# Shaping a minibinder for a mycobacterial DUF732 protein

Our target is a DUF732 domain-containing protein from Mycobacterium: MTAAVLAALILAPVARADQNDVAYLQELNALGLTPATLNLTSPAAEIGLAQRICLDLGPAGGGASPNELVTNMNRSFPNLDRNHLQLLVSEAVDHYCPNVLPRPLPWADPCYGGPASVDQQGEYQCRSSQ

We start from this 70-residue minibinder: DLENLGFPDEITKEAIKISAIMDLNKAELAGKSFEKPKKKIIKKAKKYFSPEELKEFLEELEKEIAKREA

The two are predicted to dock like this:
Amino acid sequence: MTAAVLAALILAPVARADQNDVAYLQELNALGLTPATLNLTSPAAEIGLAQRICLDLGPAGGGASPNELVTNMNRSFPNLDRNHLQLLVSEAVDHYCPNVLPRPLPWADPCYGGPASVDQQGEYQCRSSQ
Amino acid sequence: DLENLGFPDEITKEAIKISAIMDLNKAELAGKSFEKPKKKIIKKAKKYFSPEELKEFLEELEKEIAKREA
């Protein structure tokens, strides 16, 4: 009995991932993106979706852009408007793969796709058009 | 890996289900056959689903492919 409880506690590194899962799910809930709204079976499915999003945006994801990813997702979630799908992708990236792209997601890019650089402090800076 | 997330098998299995749908979406949007993504999906599912879960998953996968081919 107690050994099984201690084994669960020994998974402490997973516990930080579990807290990150809770934070992600809380942010989705605040946005109205619940399992019911997404027609998903459980919160585990919302986390699985985040993992797929990170996979698609990463090196193994093929040639699809973030905008193409949202278009793909819209086929599975036709009742969500594009803005909510973009927010879902943003939350997934923020919680699971914050460095997956070299620049912000297109809908969160303060430079609107224009020229940009990263300064010495790591701050993303828009450059004027040359 | 995913097995360290508290519900590792459930998260992995749900990710496989979602990935299957997303793979079919990609093939459909590209005007491509579902044959290659179907083989890939089945290979991955066999690795993580029990025999009973795999049977249910393959039935749903076939329904989804048939719906898209109709």

The site is largely helical, and the binder lays its first helix across it. At one end, binder Ile11, Glu14, Ala15 and Ile18 cover a nonpolar patch made of target Ala44, Ala45, Ile47, Gly48 and Leu49. In the middle, binder Ser19, Met22 and Asp23 gather around target Arg52. At the far end, binder Asn25, Glu28 and Leu29 meet target Asn72, Arg75 and Ser76.

Every structure and binding outcome here is computed rather than measured. Each variant is built on, and compared with, the best design so far, which we call the incumbent.

## 1. I18V

The predicted effect of I18V on binding is detrimental. Binder Ile18 rests against target Ala45, Gly48, Leu49 and Arg52, whereas the variant cannot be placed reliably. Valine is one carbon smaller and probably fills this space less well.

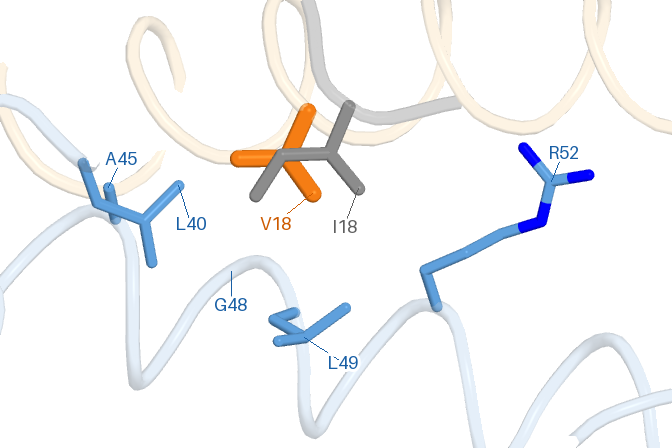
I18V, with the old side chain in gray, the new one in orange, and target residues including Ala45, Leu49 and Arg52 in blue. In every panel, a dashed line is a polar contact in that particular model; only those that persist from model to model count as bonds in the text.

## 2. A15R

The likely effect of A15R is that predicted binding gets much weaker. Binder Ala15 lies against target Gly48, a pairing that lets helices approach closely. With arginine, no convincing complex forms, perhaps because this starting arrangement cannot accommodate a long side chain.

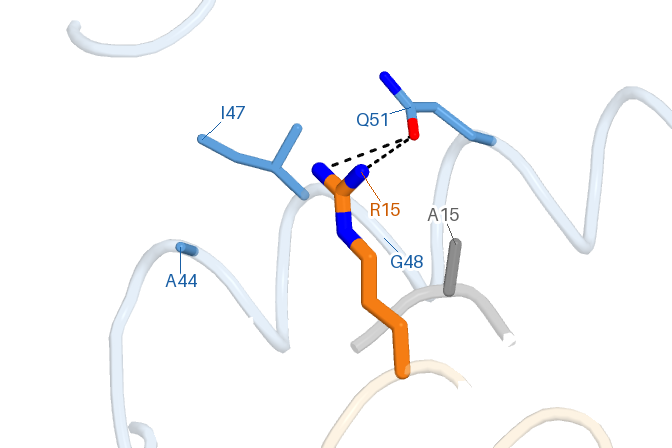
A15R beside target Ala44, Ile47, Gly48 and Gln51.

## 3. N4F/K26Y/L29N

When N4F/K26Y/L29N is modeled, the complex is destabilized, and its geometry becomes uncertain. In the incumbent, Asn4 has no steady partner, Lys26 forms a salt bridge with target Asp56, and Leu29 leans on target Asn72 and Arg75. Losing either the charge or the nonpolar contact could be responsible.

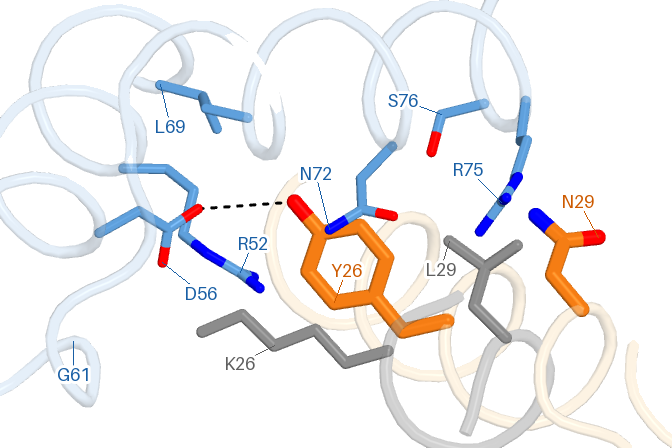
K26Y and L29N near target Arg52, Asp56, Asn72 and Arg75.

## 4. I11E/E14K/K26Y

Let's talk about I11E/E14K/K26Y. It is predicted to hurt binding, and it leaves no trustworthy structure to inspect. Binder Ile11 touches target Ala44 and Ile47, plausibly poor company for a carboxylate. But the variant also reverses the charge at binder position 14 and removes Lys26, so we cannot assign blame.

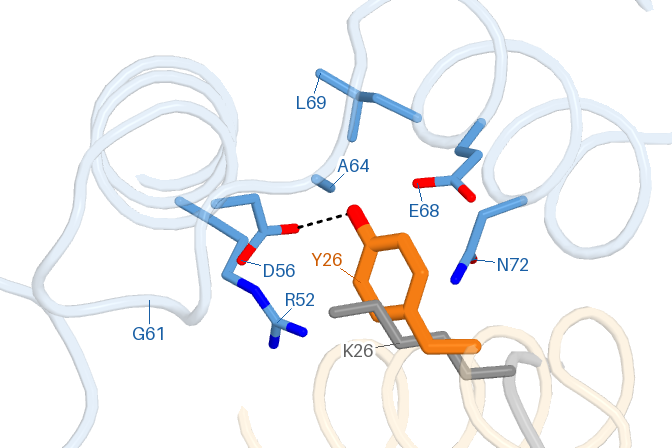
K26Y near target Arg52, Asp56 and Gly61.

## 5. S19Y/E28D

If S19Y/E28D is introduced, binding is expected to weaken sharply. Binder Ser19 hydrogen-bonds to target Arg52, and binder Glu28 pairs with target Arg75. The variant finds no clear seat: tyrosine may crowd the first arginine, and aspartate may fall short of the second.

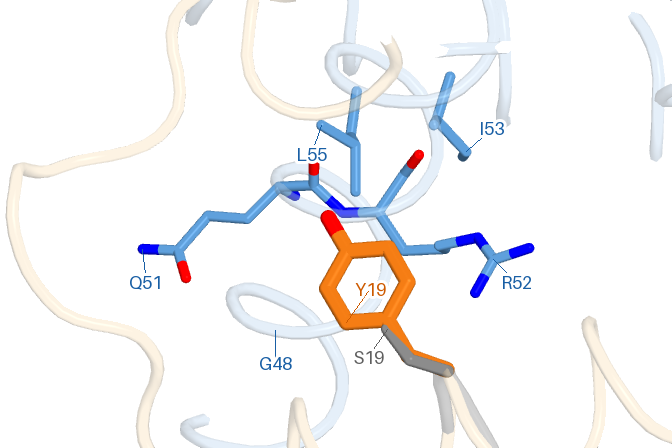
S19Y, overlaid on the incumbent's pose, near target Gln51, Arg52 and Leu55.

## 6. L5Q/D23L/E28D

The computed effect of L5Q/D23L/E28D is strongly detrimental, with no dependable placement. Binder Leu5 only grazes target Asp21 and Gln51, while binder Asp23 and Glu28 form salt bridges with target Arg52 and Arg75. Removing one acid and shortening the other seems the likelier problem.

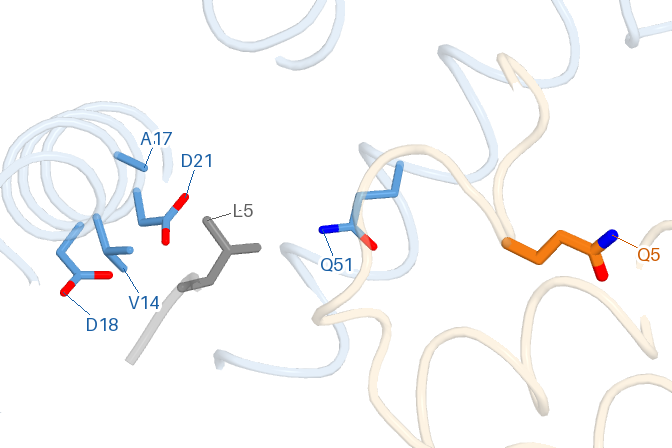
L5Q, overlaid on the incumbent's pose, near target Ala17, Asp21 and Gln51.

## 7. E14L/N25M/E28Q

The likely effect of E14L/N25M/E28Q is much weaker predicted binding. Binder Asn25 hydrogen-bonds to target Ser76 and the Asn72 backbone, a job methionine is ill suited to. The binder also gives up charges at positions 14 and 28, the latter facing target Arg75. The new contacts are unresolved, and any of these changes could matter.

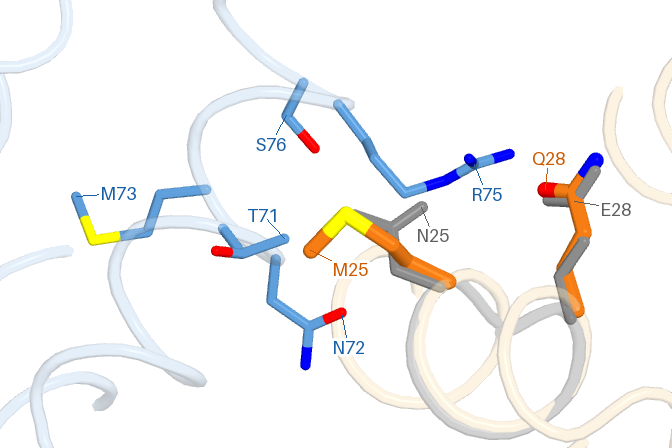
N25M and E28Q, overlaid on the incumbent's pose, near target Asn72, Arg75 and Ser76.

## 8. N4W/I11L

When N4W/I11L is modeled, the complex is destabilized. Binder Asn4 has no lasting contact to lose, and leucine keeps the nonpolar character of Ile11 beside target Ala44 and Ile47. With the variant's position in doubt, the contacts don't explain this result. The starting design remains our incumbent.

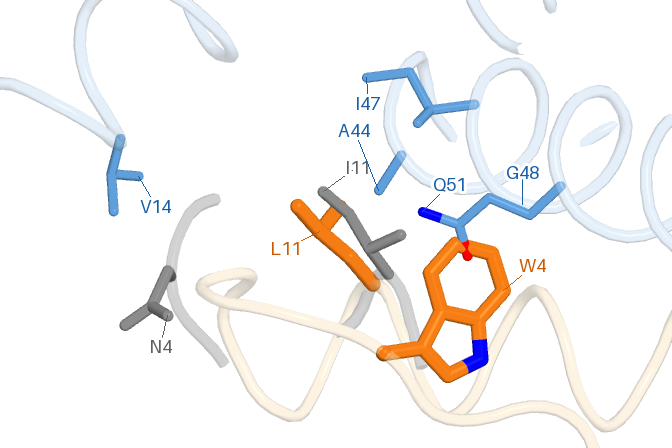
I11L and N4W, overlaid on the incumbent's pose, near target Val14, Ala44 and Ile47.

## 9. L5P/L29M

Let's talk about L5P/L29M. It is predicted to help binding, and it becomes the incumbent. Binder Pro5 lightly brushes target Asp21, Leu25, Pro43, Ala44 and Ile47, where leucine skims Asp21 and Gln51. Binder Met29 keeps target Asn72 and Arg75 and adds Thr71.

Notice that the binder also shifts on the target. Proline may stiffen its loop, and flexible methionine may settle better, but we cannot separate their contributions.

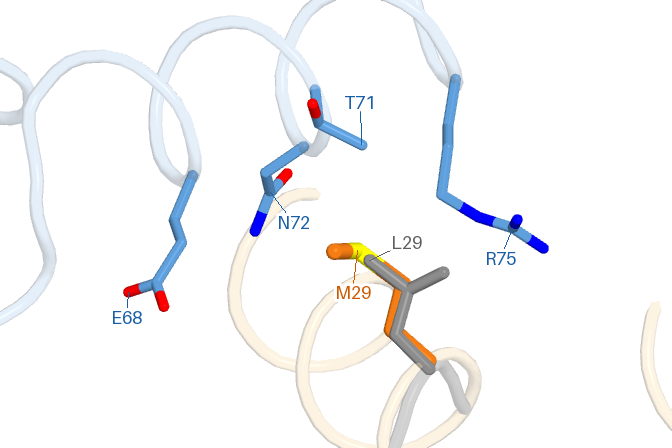
L29M beside target Glu68, Thr71, Asn72 and Arg75.

## 10. E14D/M22Q/M29W

If E14D/M22Q/M29W is introduced, predicted binding weakens greatly, and no clear docking emerges. Binder Glu14 now hydrogen-bonds to target Thr41, binder Met22 lies against target Arg52 and Asn72, and binder Met29 reaches target Thr71. A shorter acid, a polar amide and a bulky ring could each disturb that fit.

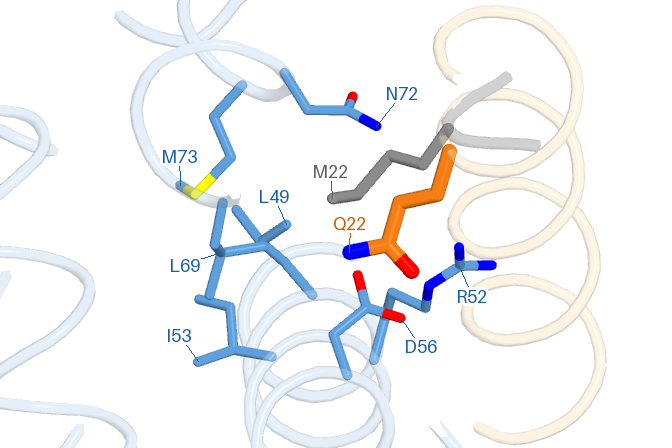
M22Q, overlaid on the incumbent's pose, near target Leu49, Arg52, Asn72 and Met73.

## 11. E14D/K26E

The predicted effect of E14D/K26E is strongly detrimental. The variant's placement is unreliable, so we reason from the incumbent. Aspartate at binder position 14 may not reach target Thr41, and glutamate at 26 could turn the salt bridge with target Asp56 into repulsion.

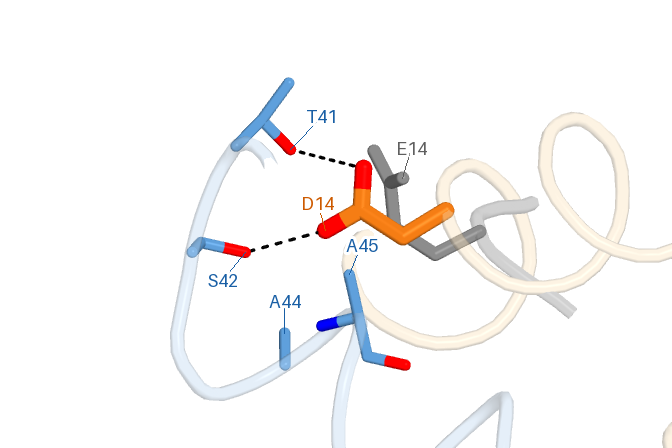
E14D beside target Thr41, Ser42, Ala44 and Ala45.

## 12. M22F

The likely effect of M22F is that modeled binding gets neither stronger nor weaker. Binder Phe22 keeps target Arg52 but exchanges Asn72 for Leu49 and Met73, while binder Met29 loses target Thr71. Gains and losses appear to cancel, and the incumbent keeps Met22.

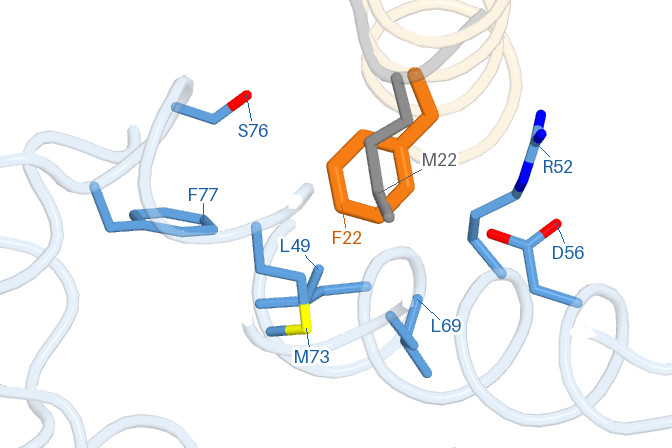
M22F among target Leu49, Arg52 and Met73.

## 13. L2F/E14D/E28K

When L2F/E14D/E28K is modeled, the complex is severely destabilized and has no well-defined arrangement. Binder Leu2 has no regular partner at this stage. More plausibly, the trouble comes from shortening binder Glu14 near target Thr41, or from putting a positive lysine opposite target Arg75.

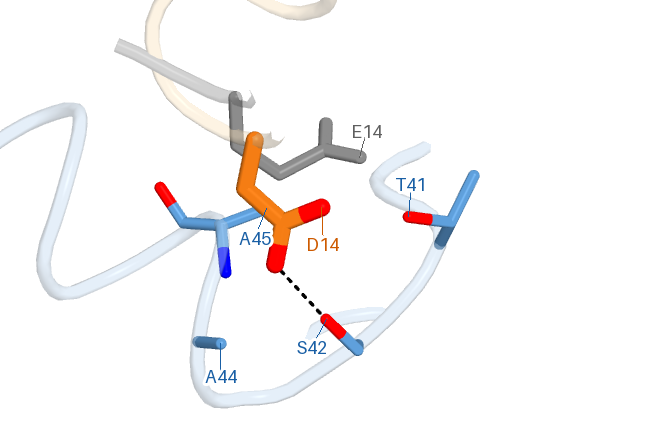
E14D with target Thr41, Ser42, Ala44 and Ala45.

## 14. A15R

Let's talk about A15R on the current incumbent. It is predicted to help binding greatly, and we carry it forward. Binder Arg15 keeps alanine's contact with target Gly48, then lies against target Gln51 and hydrogen-bonds to it. Binder Ile18 lets go of that glycine.

This same substitution fares very badly in variant 2. The backgrounds differ only by L5P/L29M, so the shift accompanying that pair probably gives arginine room to reach a polar partner.

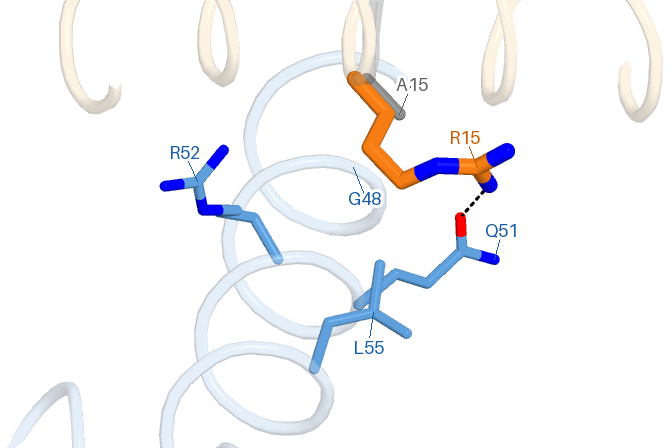
A15R beside target Gly48, Gln51, Arg52 and Leu55.

## 15. I18G/M29I

If I18G/M29I is introduced, binding is expected to weaken markedly, with no settled position for the binder. Glycine removes the side chain covering target Ala45 and Leu49 and may loosen the helix. Branched isoleucine may also follow target Thr71, Asn72 and Arg75 less well than methionine.

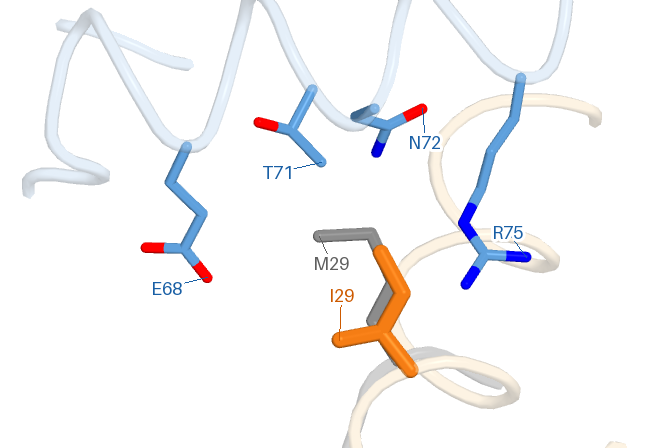
M29I, overlaid on the incumbent's pose, near target Thr71, Asn72 and Arg75.

## 16. E3N

The predicted effect of E3N on binding is favorable, and it joins the incumbent. Glu3, in the binder's opening loop, has no consistent contact, whereas Asn3 hydrogen-bonds to target Asn29. An amide can both donate and accept hydrogen bonds, which may help tether the loop.

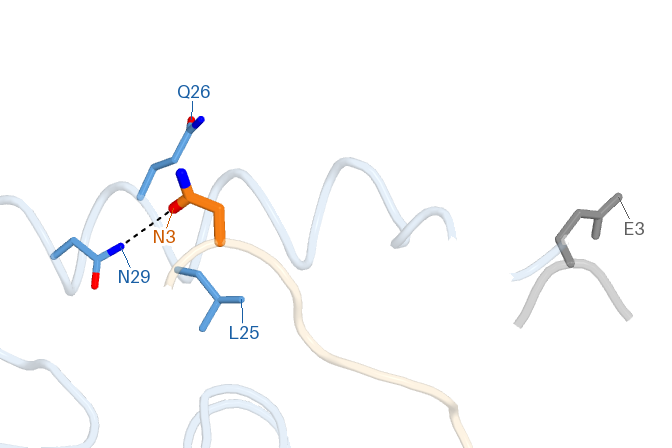
E3N, with the earlier binder overlaid on the new pose, near target Leu25, Gln26 and Asn29.

## 17. G6N/P8A/I11V

The likely effect of G6N/P8A/I11V is stronger predicted binding, making this the incumbent. Where binder Gly6 and Pro8 have no steady partners, Asn6 just grazes target Ala15, and Ala8 rests on it with a backbone-to-backbone hydrogen bond. Binder Val11 retains target Ala44 and Ile47.

Meanwhile, binder Leu2 moves from target Asn29 and Pro35 to Ala17 and Leu25, bonding to the Ala17 backbone, and binder Asn3 releases target Asn29. Replacing proline frees a backbone NH, which may encourage this rearrangement, though no substitution here is tested alone.

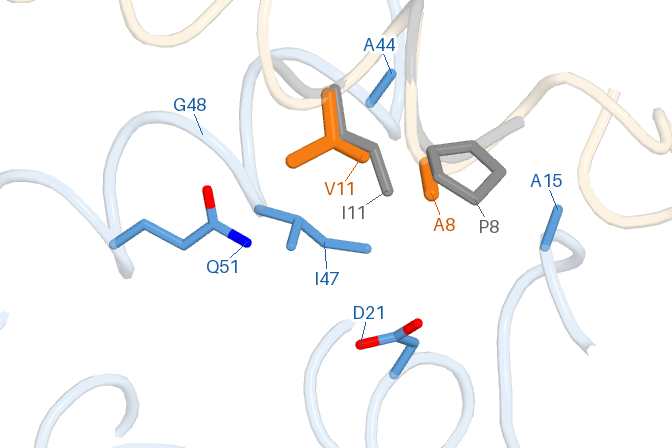
I11V and P8A near target Ala15, Ala44 and Ile47.

## What this target wants

The best design carries E3N/L5P/G6N/P8A/I11V/A15R/L29M and is predicted to bind far better than the start: DLNNPNFADEVTKERIKISAIMDLNKAEMAGKSFEKPKKKIIKKAKKYFSPEELKEFLEELEKEIAKREA

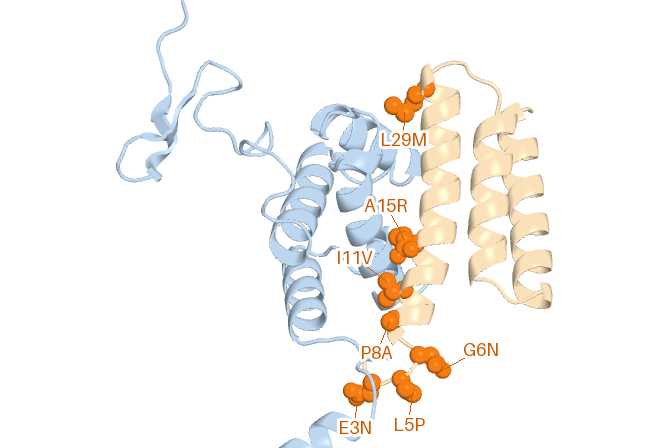
The final complex, with the target pale blue, the binder pale orange, and side chains that differ from the start as orange spheres.

The predictions favor a binder helix with nonpolar Phe7, Val11 and Ile18 over the target's patch from Ala44 to Leu49. They also favor an opening segment whose backbone pairs with target Ala15 and Ala17 through binder Ala8 and Leu2. Binder position 22 accepts methionine or phenylalanine, and methionine at 29 is favored together with Pro5.

The preferred polar contacts join binder Glu14 to target Thr41, binder Arg15 to target Gln51, and binder Ser19 and Asp23 to target Arg52. Farther along, binder Asn25 meets target Asn72 and Ser76, and binder Glu28 pairs with target Arg75.

The predictions discourage shrinking binder Ile18. They also disfavor every variant that alters binder Glu14, Ser19, Asp23, Asn25, Lys26 or Glu28, although those substitutions always come with others. And they favor Arg15 only once L5P/L29M is present, so a rejected substitution can deserve another look after the binder moves.